The target was ribosome-binding factor A from the Patescibacteria group: MTQRQEKVTELLKSLAAQFLQNESNYTSLITVTSADVSKDLKRATIFITVYPTAGEESALNFVKRKRKDFKSFAKSKLKMKSVPFFDFEIDKGEKNRQRIDEISKESRS

The starting design was a 73-residue minibinder: SPEEESERELRRLARRGGFQALLDEVAREAERQLDSPLGRMIAAALQEMRERGPDPSTGLEVLIFFRQQLRQQ

Folding the sequences together gives this model.
């Protein structure tokens, strides 16, 4: 990941956390845990966790309905002409486990 | 920044005492804010995490965020 991608990733995590806190209705706690930003910076996925976990599907649907509002918020905060197209996904942790496993197998070869 | 220092402190605590030590520390902070809806929601979330903890790397990020939220109130 490039240095620019890393900087944008951290910025988007912070902005998503601010945005979702402002949109909170205290039905569930939505935490931003990571973000993936494409190399060309045109697409980004924000990963979240939800507590209580029983509200996971409802919370995910809620934040997906807010994608355009989040883009407007991000644009206003970053003062950029263009910001990525955003999506939201549940952070299942599996991505980190799979990457660790891949690194371990490569080391053994 | 104070937020970056707070995050580094929590990561050090996790390395020394593991995920449970970190959870206990954030729970103590949440218990000092039970007069707010956010404090009560975080306390309840922490109880669920004790029963069914998330993946350690995900759990660390959640706890860091919860502590930051508690300190912004």
């Amino acid at each position: 990941m490039t240095q620019r991608q890393e900087k944008v990733t951290e910025l988007l995590k912070s902005l998503a956390a601010q945005f979702l806190q402002n949109e909170s209705n205290y039905t569930s706690l939505i935490t931003v845990t990571s973000a993936d930003v494409s190399k060309d910076l045109k697409r980004a996925t924000i990963f979240i966790t939800v507590y209580p976990t029983a509200g996971e599907e409802s919370a995910l649907n809620f934040v997906k309905r807010k994608r355009k509002d989040f883009k407007s918020f991000a644009k206003s905060k970053l003062k950029m002409k263009s910001v990525p197209f955003f999506d939201f996904e549940i952070d299942k942790g599996e991505k980190n486990r799979q990457r660790i496993d891949e690194i371990s197998k490569e080391s053994r070869s | 920044s104070p937020e970056e220092e707070s995050e580094r402190e929590l990561r050090r605590l996790a390395r020394r005492g593991g995920f449970q030590a970190l959870l206990d520390e954030v729970a103590r902070e949440a218990e000092r804010q039970l007069d707010s809806p956010l404090g009560r929601m975080i306390a309840a979330a922490l109880q669920e995490m004790r029963e069914r903890g998330p993946d350690p790397s995900t759990g660390l990020e959640v706890l860091i965020f919860f502590r930051q939220q508690l300190r912004q109130q």

The site centered on target strand residues L29, T31, T33, T49 and Y51, bordered by loops that included Y26 to S28, P52 and T53. From binder helix 3, M41 and I42 met target L29, while A45, E48 and M49 gathered around target Y51. From binder helix 4, T58, E61, V62, F65 and F66 lay across the strands.

Nothing was assayed; all structures and effects on binding were a model's predictions. Each mutant of the binder was built on the best design so far, the incumbent, and compared with it.

The first mutant combined F to D at position 65 with Q to R at position 72, and the modeled complex suggested tighter binding. Binder F65 had only rested against target T31, whereas aspartate, a natural partner for a hydroxyl, added a hydrogen bond. Binder Q72 had grazed target Q21, whereas arginine hydrogen-bonded to it and lay along target A17 and Q18. The pose shifted: binder Q69 gained hydrogen bonds to target Q21 and the I30 backbone, and binder E48 let go of target T53. Neither mutation could be credited separately, and both were carried forward.

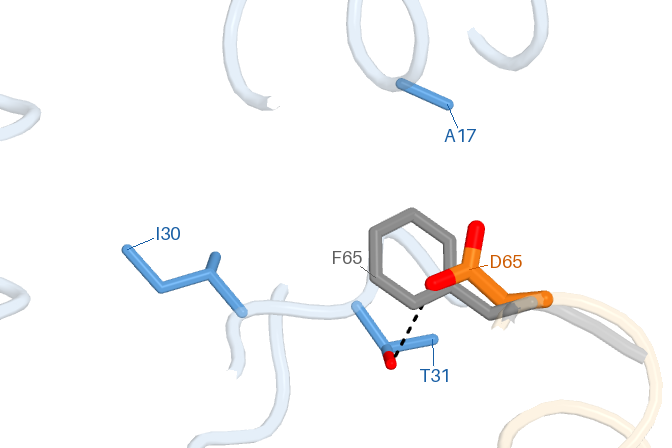
F to D at position 65 near target A17, I30 and T31, with the old binder laid onto the new pose, the old side chain gray, the new one orange and target residues blue. In every panel, a dashed line is a polar contact in that particular model; the text counts only contacts that most of the models share.

In simulations, the mutant with I to K at position 42 and L to D at position 60 was predicted to bind far less favorably than the incumbent. Binder I42 had touched target L29, and binder L60 target I100. The mutant could not be placed reliably, but charged groups plausibly made poor partners for these hydrocarbon side chains.

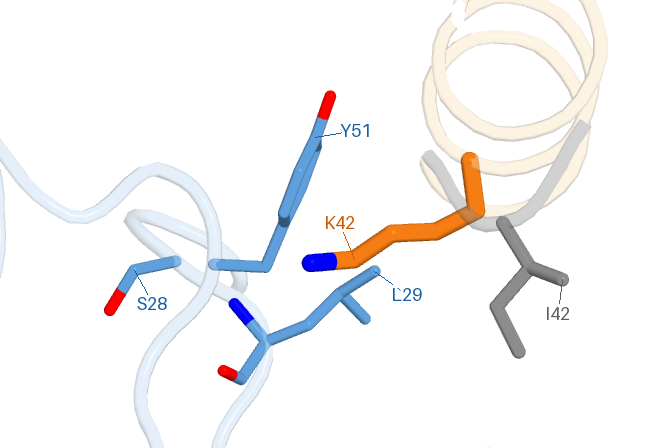
I to K at position 42 near target S28, L29 and Y51, shown in the incumbent's pose.

As for G to Y at position 17, A to V at position 45 and P to R at position 56, the prediction was much looser binding. Binder G17 had made no lasting contact, A45 had sat against target Y51, and the P56 backbone had hydrogen-bonded to target R97. No dependable pose emerged to show which change mattered.

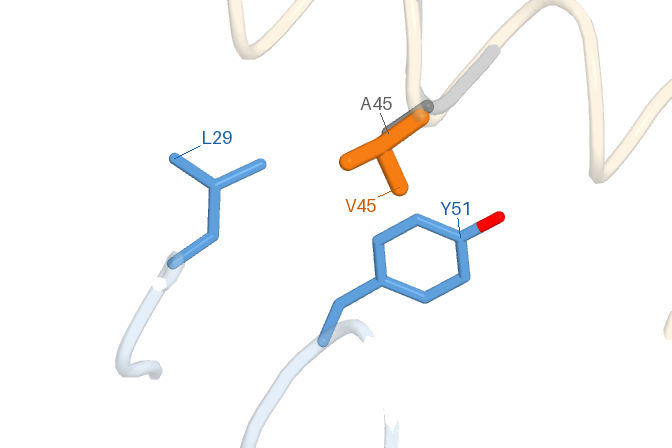
A to V at position 45 near target L29 and Y51, shown in the incumbent's pose.

Checked in silico, M to R at position 41, D to V at position 65 and R to Q at position 72 looked like a severe downgrade. Binder M41 had nestled against target Y26, S28 and L29, while binder D65 and R72 had hydrogen-bonded to target T31 and Q21. The new geometry was uncertain, though charging the first contact and removing the polar partner of target T31 were both possible costs.

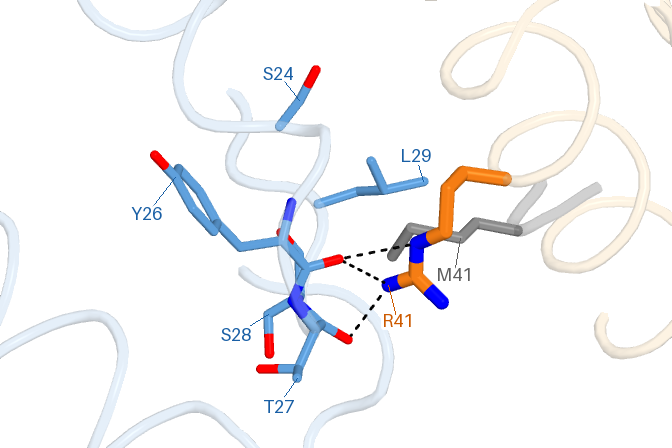
M to R at position 41 near target Y26, S28 and L29.

The form with E to I at position 48, D to N at position 65 and Q to M at position 69 was predicted to grip the target far less tightly. The original residues had hydrogen-bonded to target Y51, T31 and the I30 backbone, respectively. Isoleucine and methionine lacked comparable polar groups, a possible explanation that the unresolved pose could not confirm.

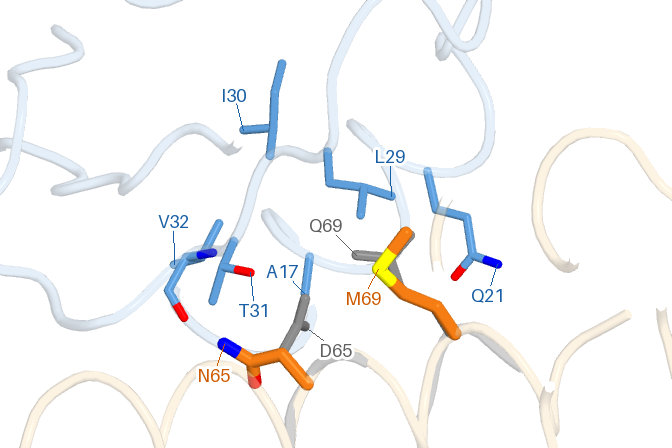
Q to M at position 69 and D to N at position 65 near target Q21, I30 and T31, shown in the incumbent's pose.

Together, F to H at position 19, L to F at position 38 and E to A at position 48 seemed strongly unfavorable to modeled binding. Binder F19 had no regular target partner, L38 had touched target Y26, and E48 had hydrogen-bonded to target Y51. Alanine could not keep that bond, but without a trustworthy structure the other mutations remained suspects too.

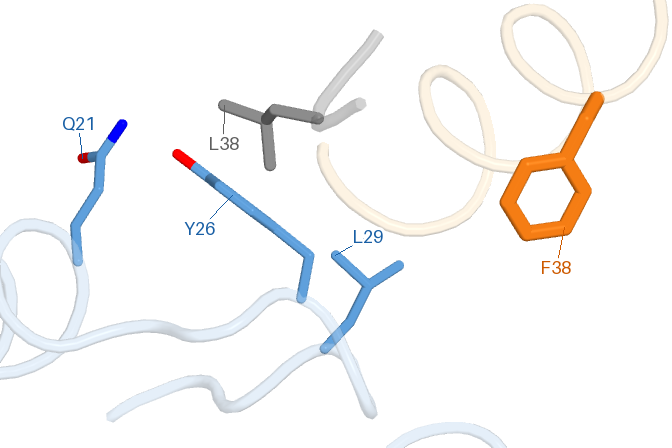
L to F at position 38 near target Q21, Y26 and L29, shown in the incumbent's pose.

For I to Q at position 42 with R to Q at position 72, the model suggested greatly loosened binding and settled on no clear arrangement. Target L29 lost a nonpolar neighbor, and the target helix bearing A17, Q18 and Q21 lost the long arginine that had lain along it. Either loss might have contributed.

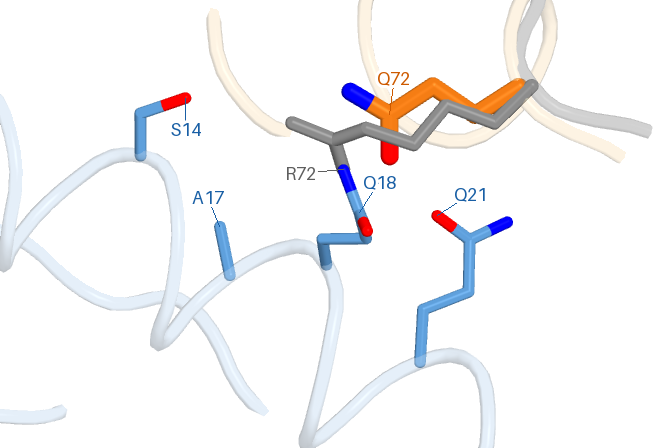
R to Q at position 72 near target A17, Q18 and Q21, shown in the incumbent's pose.

In simulations, the mutant carrying A to V at position 45, L to F at position 60 and D to L at position 65 was computed to bind much less favorably. It enlarged the side chains that had met target Y51 and I100 and removed the carboxylate bonded to target T31. Its own contacts were undetermined, leaving crowding and lost polarity as conjectures.

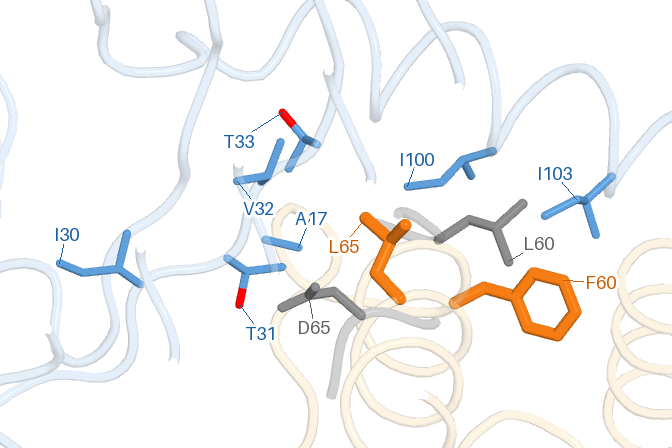
D to L at position 65 and L to F at position 60 near target T31, I100 and I103.

With A to L at position 45 and L to K at position 60, the binder was expected to hold the target far more loosely. A bulky residue replaced the alanine beside target Y51, and a charged one replaced the leucine beside target I100. Either could have spoiled the fit, and no credible pose distinguished them.

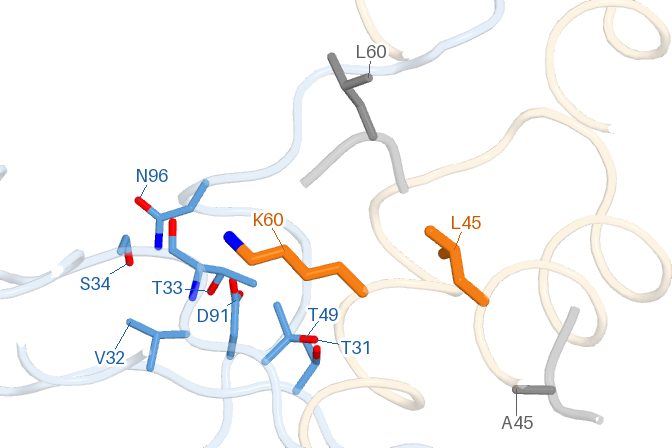
L to K at position 60 and A to L at position 45, with target T33, T49, D91 and N96, shown in the incumbent's pose.

Checked computationally on its own, A to V at position 45 looked like a major downgrade. This single change sufficed to leave the binder without a well-defined placement. The alanine methyl had lain against target Y51, probably with too little room for a branched replacement. That reading fitted the poor showing of every earlier mutant with valine or leucine here.

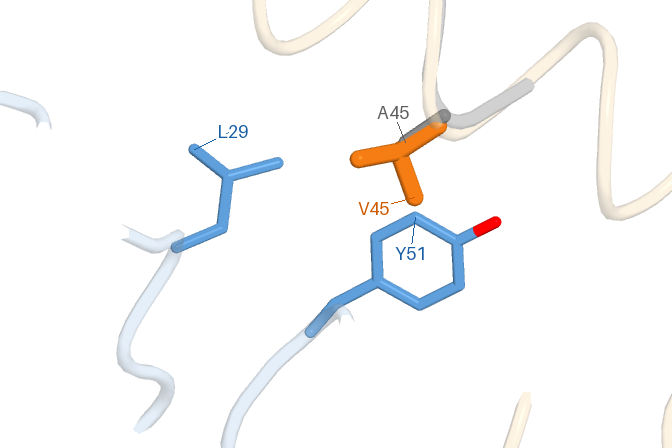
A to V at position 45 beside target L29 and Y51, shown in the incumbent's pose.

The form bearing M to D at position 41 and A to M at position 45 had a much weaker predicted grip. Its pose was unreliable, but a short, charged aspartate seemed ill suited to methionine's place against target Y26, S28 and L29. Added bulk beside target Y51 may again have hurt.

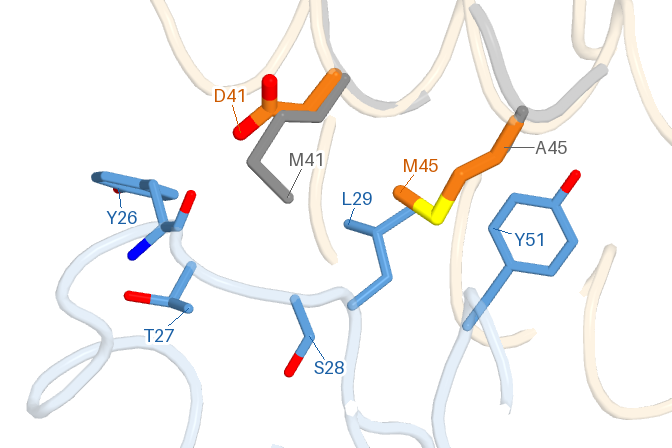
M to D at position 41 and A to M at position 45 near target Y26, L29 and Y51, shown in the incumbent's pose.

Placed alone in the incumbent, E to Q at position 48 seemed unfavorable to computed binding. The pose shifted, and glutamine stayed against target Y51 without the hydrogen bond that glutamate had made. Since the two were nearly equal in size, the charged carboxylate was presumably the better acceptor here.

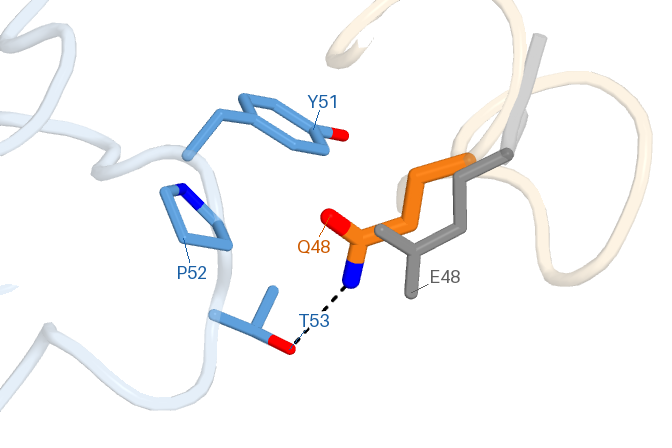
E to Q at position 48 near target Y51, P52 and T53, with the old binder laid onto the new pose.

Modeling suggested that G to N at position 18, L to V at position 38 and D to Y at position 65 loosened binding sharply. Binder G18 had lacked a stable contact, L38 had met target Y26, and D65 had bonded to target T31. A large ring may have fitted poorly in place of aspartate, but the complex was too uncertain to tell. The first mutant remained the incumbent.

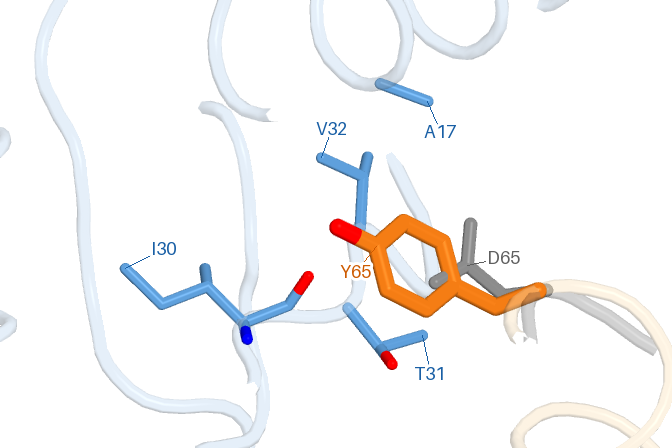
D to Y at position 65 near target A17, I30 and T31, shown in the incumbent's pose.

In simulations, the mutant with L to A at position 22 was predicted to bind more favorably, and it became the incumbent. Neither residue at this helix 2 position made lasting contact with the target, so the effect was presumably indirect, perhaps through the packing of the binder's helices. In the shifted pose, binder E48 regained hydrogen bonds to the side chain and backbone of target T53. Meanwhile, binder P37 left target Y26, and binder Q69 left target Q21.

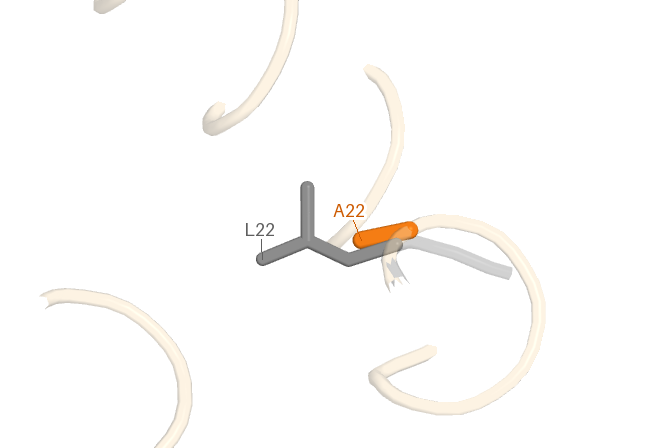
L to A at position 22, with the old binder laid onto the new pose and no target residue near enough to draw.

As for L to P at position 60, predicted binding was far looser. In the new incumbent this leucine no longer touched the target consistently, and proline did not either. The pose moved, however, and binder T58 lost its contact with target D91. Proline, lacking a backbone amide hydrogen, may have distorted binder helix 4.

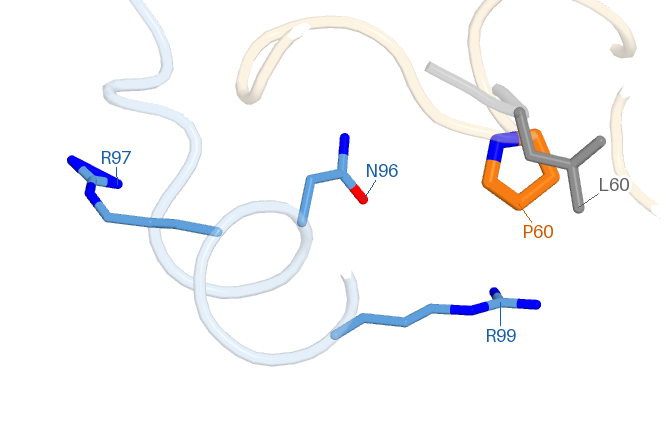
L to P at position 60 near target N96, R97 and R99.

Checked in silico, L to I at position 38 looked about even with the incumbent and was not kept. Leucine had brushed target L29, while isoleucine leaned on target Y26. Trading one peripheral nonpolar contact for another apparently mattered little.

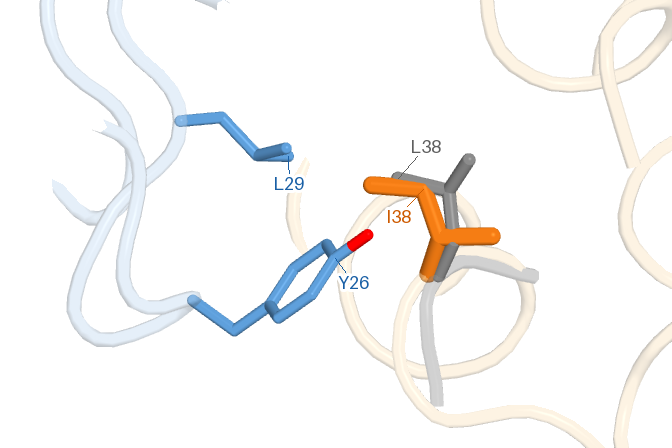
L to I at position 38 near target Y26 and L29.

The form with G to P at position 53, S to A at position 57 and R to Q at position 72 was predicted to grip more tightly, and all three mutations were retained. Binder R72 by now only skimmed target Q21, whereas glutamine hydrogen-bonded to it. Alanine gave up serine's bond to the backbone of target E94. Binder position 53 had no persistent contact before or after, though proline may have stiffened its loop. The gain could not be assigned to any one change.

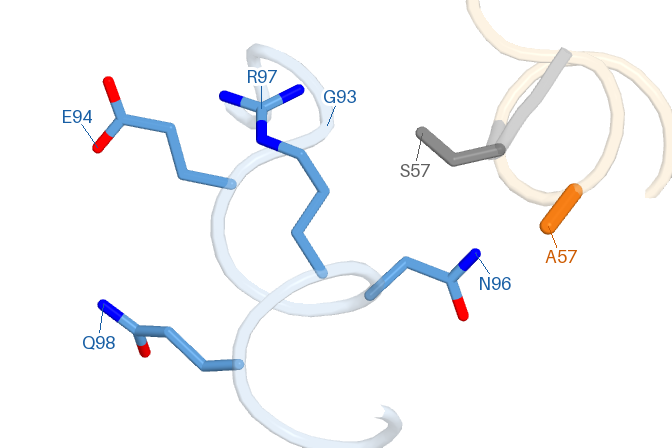
S to A at position 57 near target G93, E94 and R97.

Introduced into this incumbent, D to S at position 65 and F to Y at position 66 seemed unfavorable to predicted binding and were not kept. Serine still touched target T31 but made no hydrogen bond, and tyrosine preserved the contact with target L29. Binder M41 and A44 came against target Y51, while binder E48 lost its hold on target T53. The added packing apparently did not repay the lost hydrogen bonds.

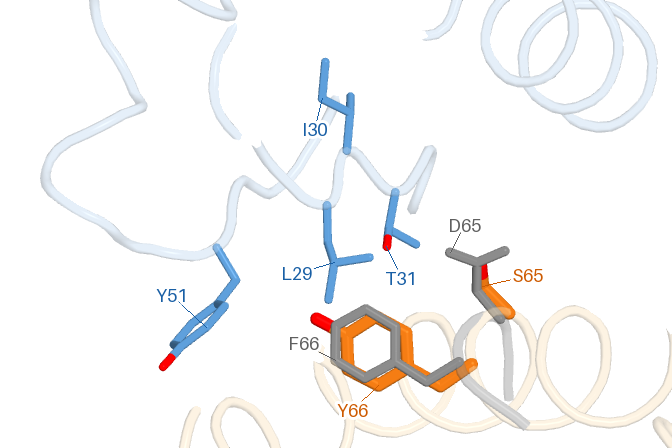
F to Y at position 66 and D to S at position 65 near target L29, T31 and Y51.

The best design overall carried L to A at position 22, G to P at position 53, S to A at position 57 and F to D at position 65, with position 72 back at its original glutamine. Its interface was modeled with confidence, and its predicted binding ranked far above that of the start.

Its sequence was: SPEEESERELRRLARRGGFQAALDEVAREAERQLDSPLGRMIAAALQEMRERPPDPATGLEVLIDFRQQLRQQ

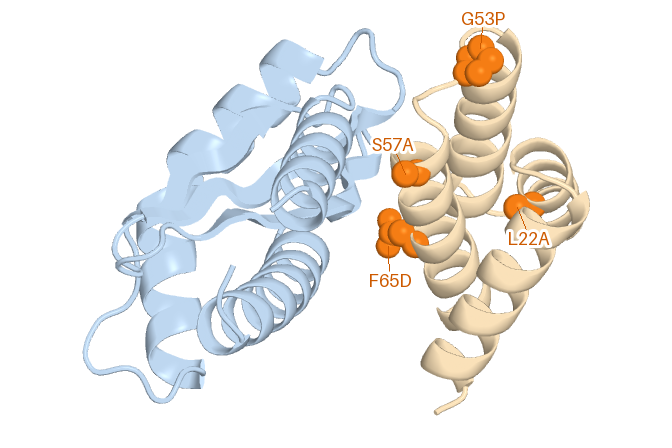
The whole final complex, with the target pale blue, the binder pale orange and side chains differing from the start as orange spheres.

The predictions favored a nonpolar center with polar partners around it. Binder M41, I42 and F66 covered target L29, binder A45 and M49 met target Y51, and binder V62 spanned target T31, T49 and Y51. The clearest preferences, each isolated by a single mutation, were for a small alanine at position 45, a glutamate at position 48 within reach of target Y51 or T53, and alanine over leucine at position 22, away from the interface. Aspartate at position 65, bonded to target T31, was supported only by combined mutations, and the useful residue at position 72, facing target Q21, appeared to depend on the pose. Binder E61 formed a salt bridge with target K13 and binder T58 a hydrogen bond with target D91, though neither was varied. The predictions argued against bulk at position 45 and proline at position 60 and, less directly, against polar or charged residues at positions 41 and 42 and giving up the hydrogen bond at position 65.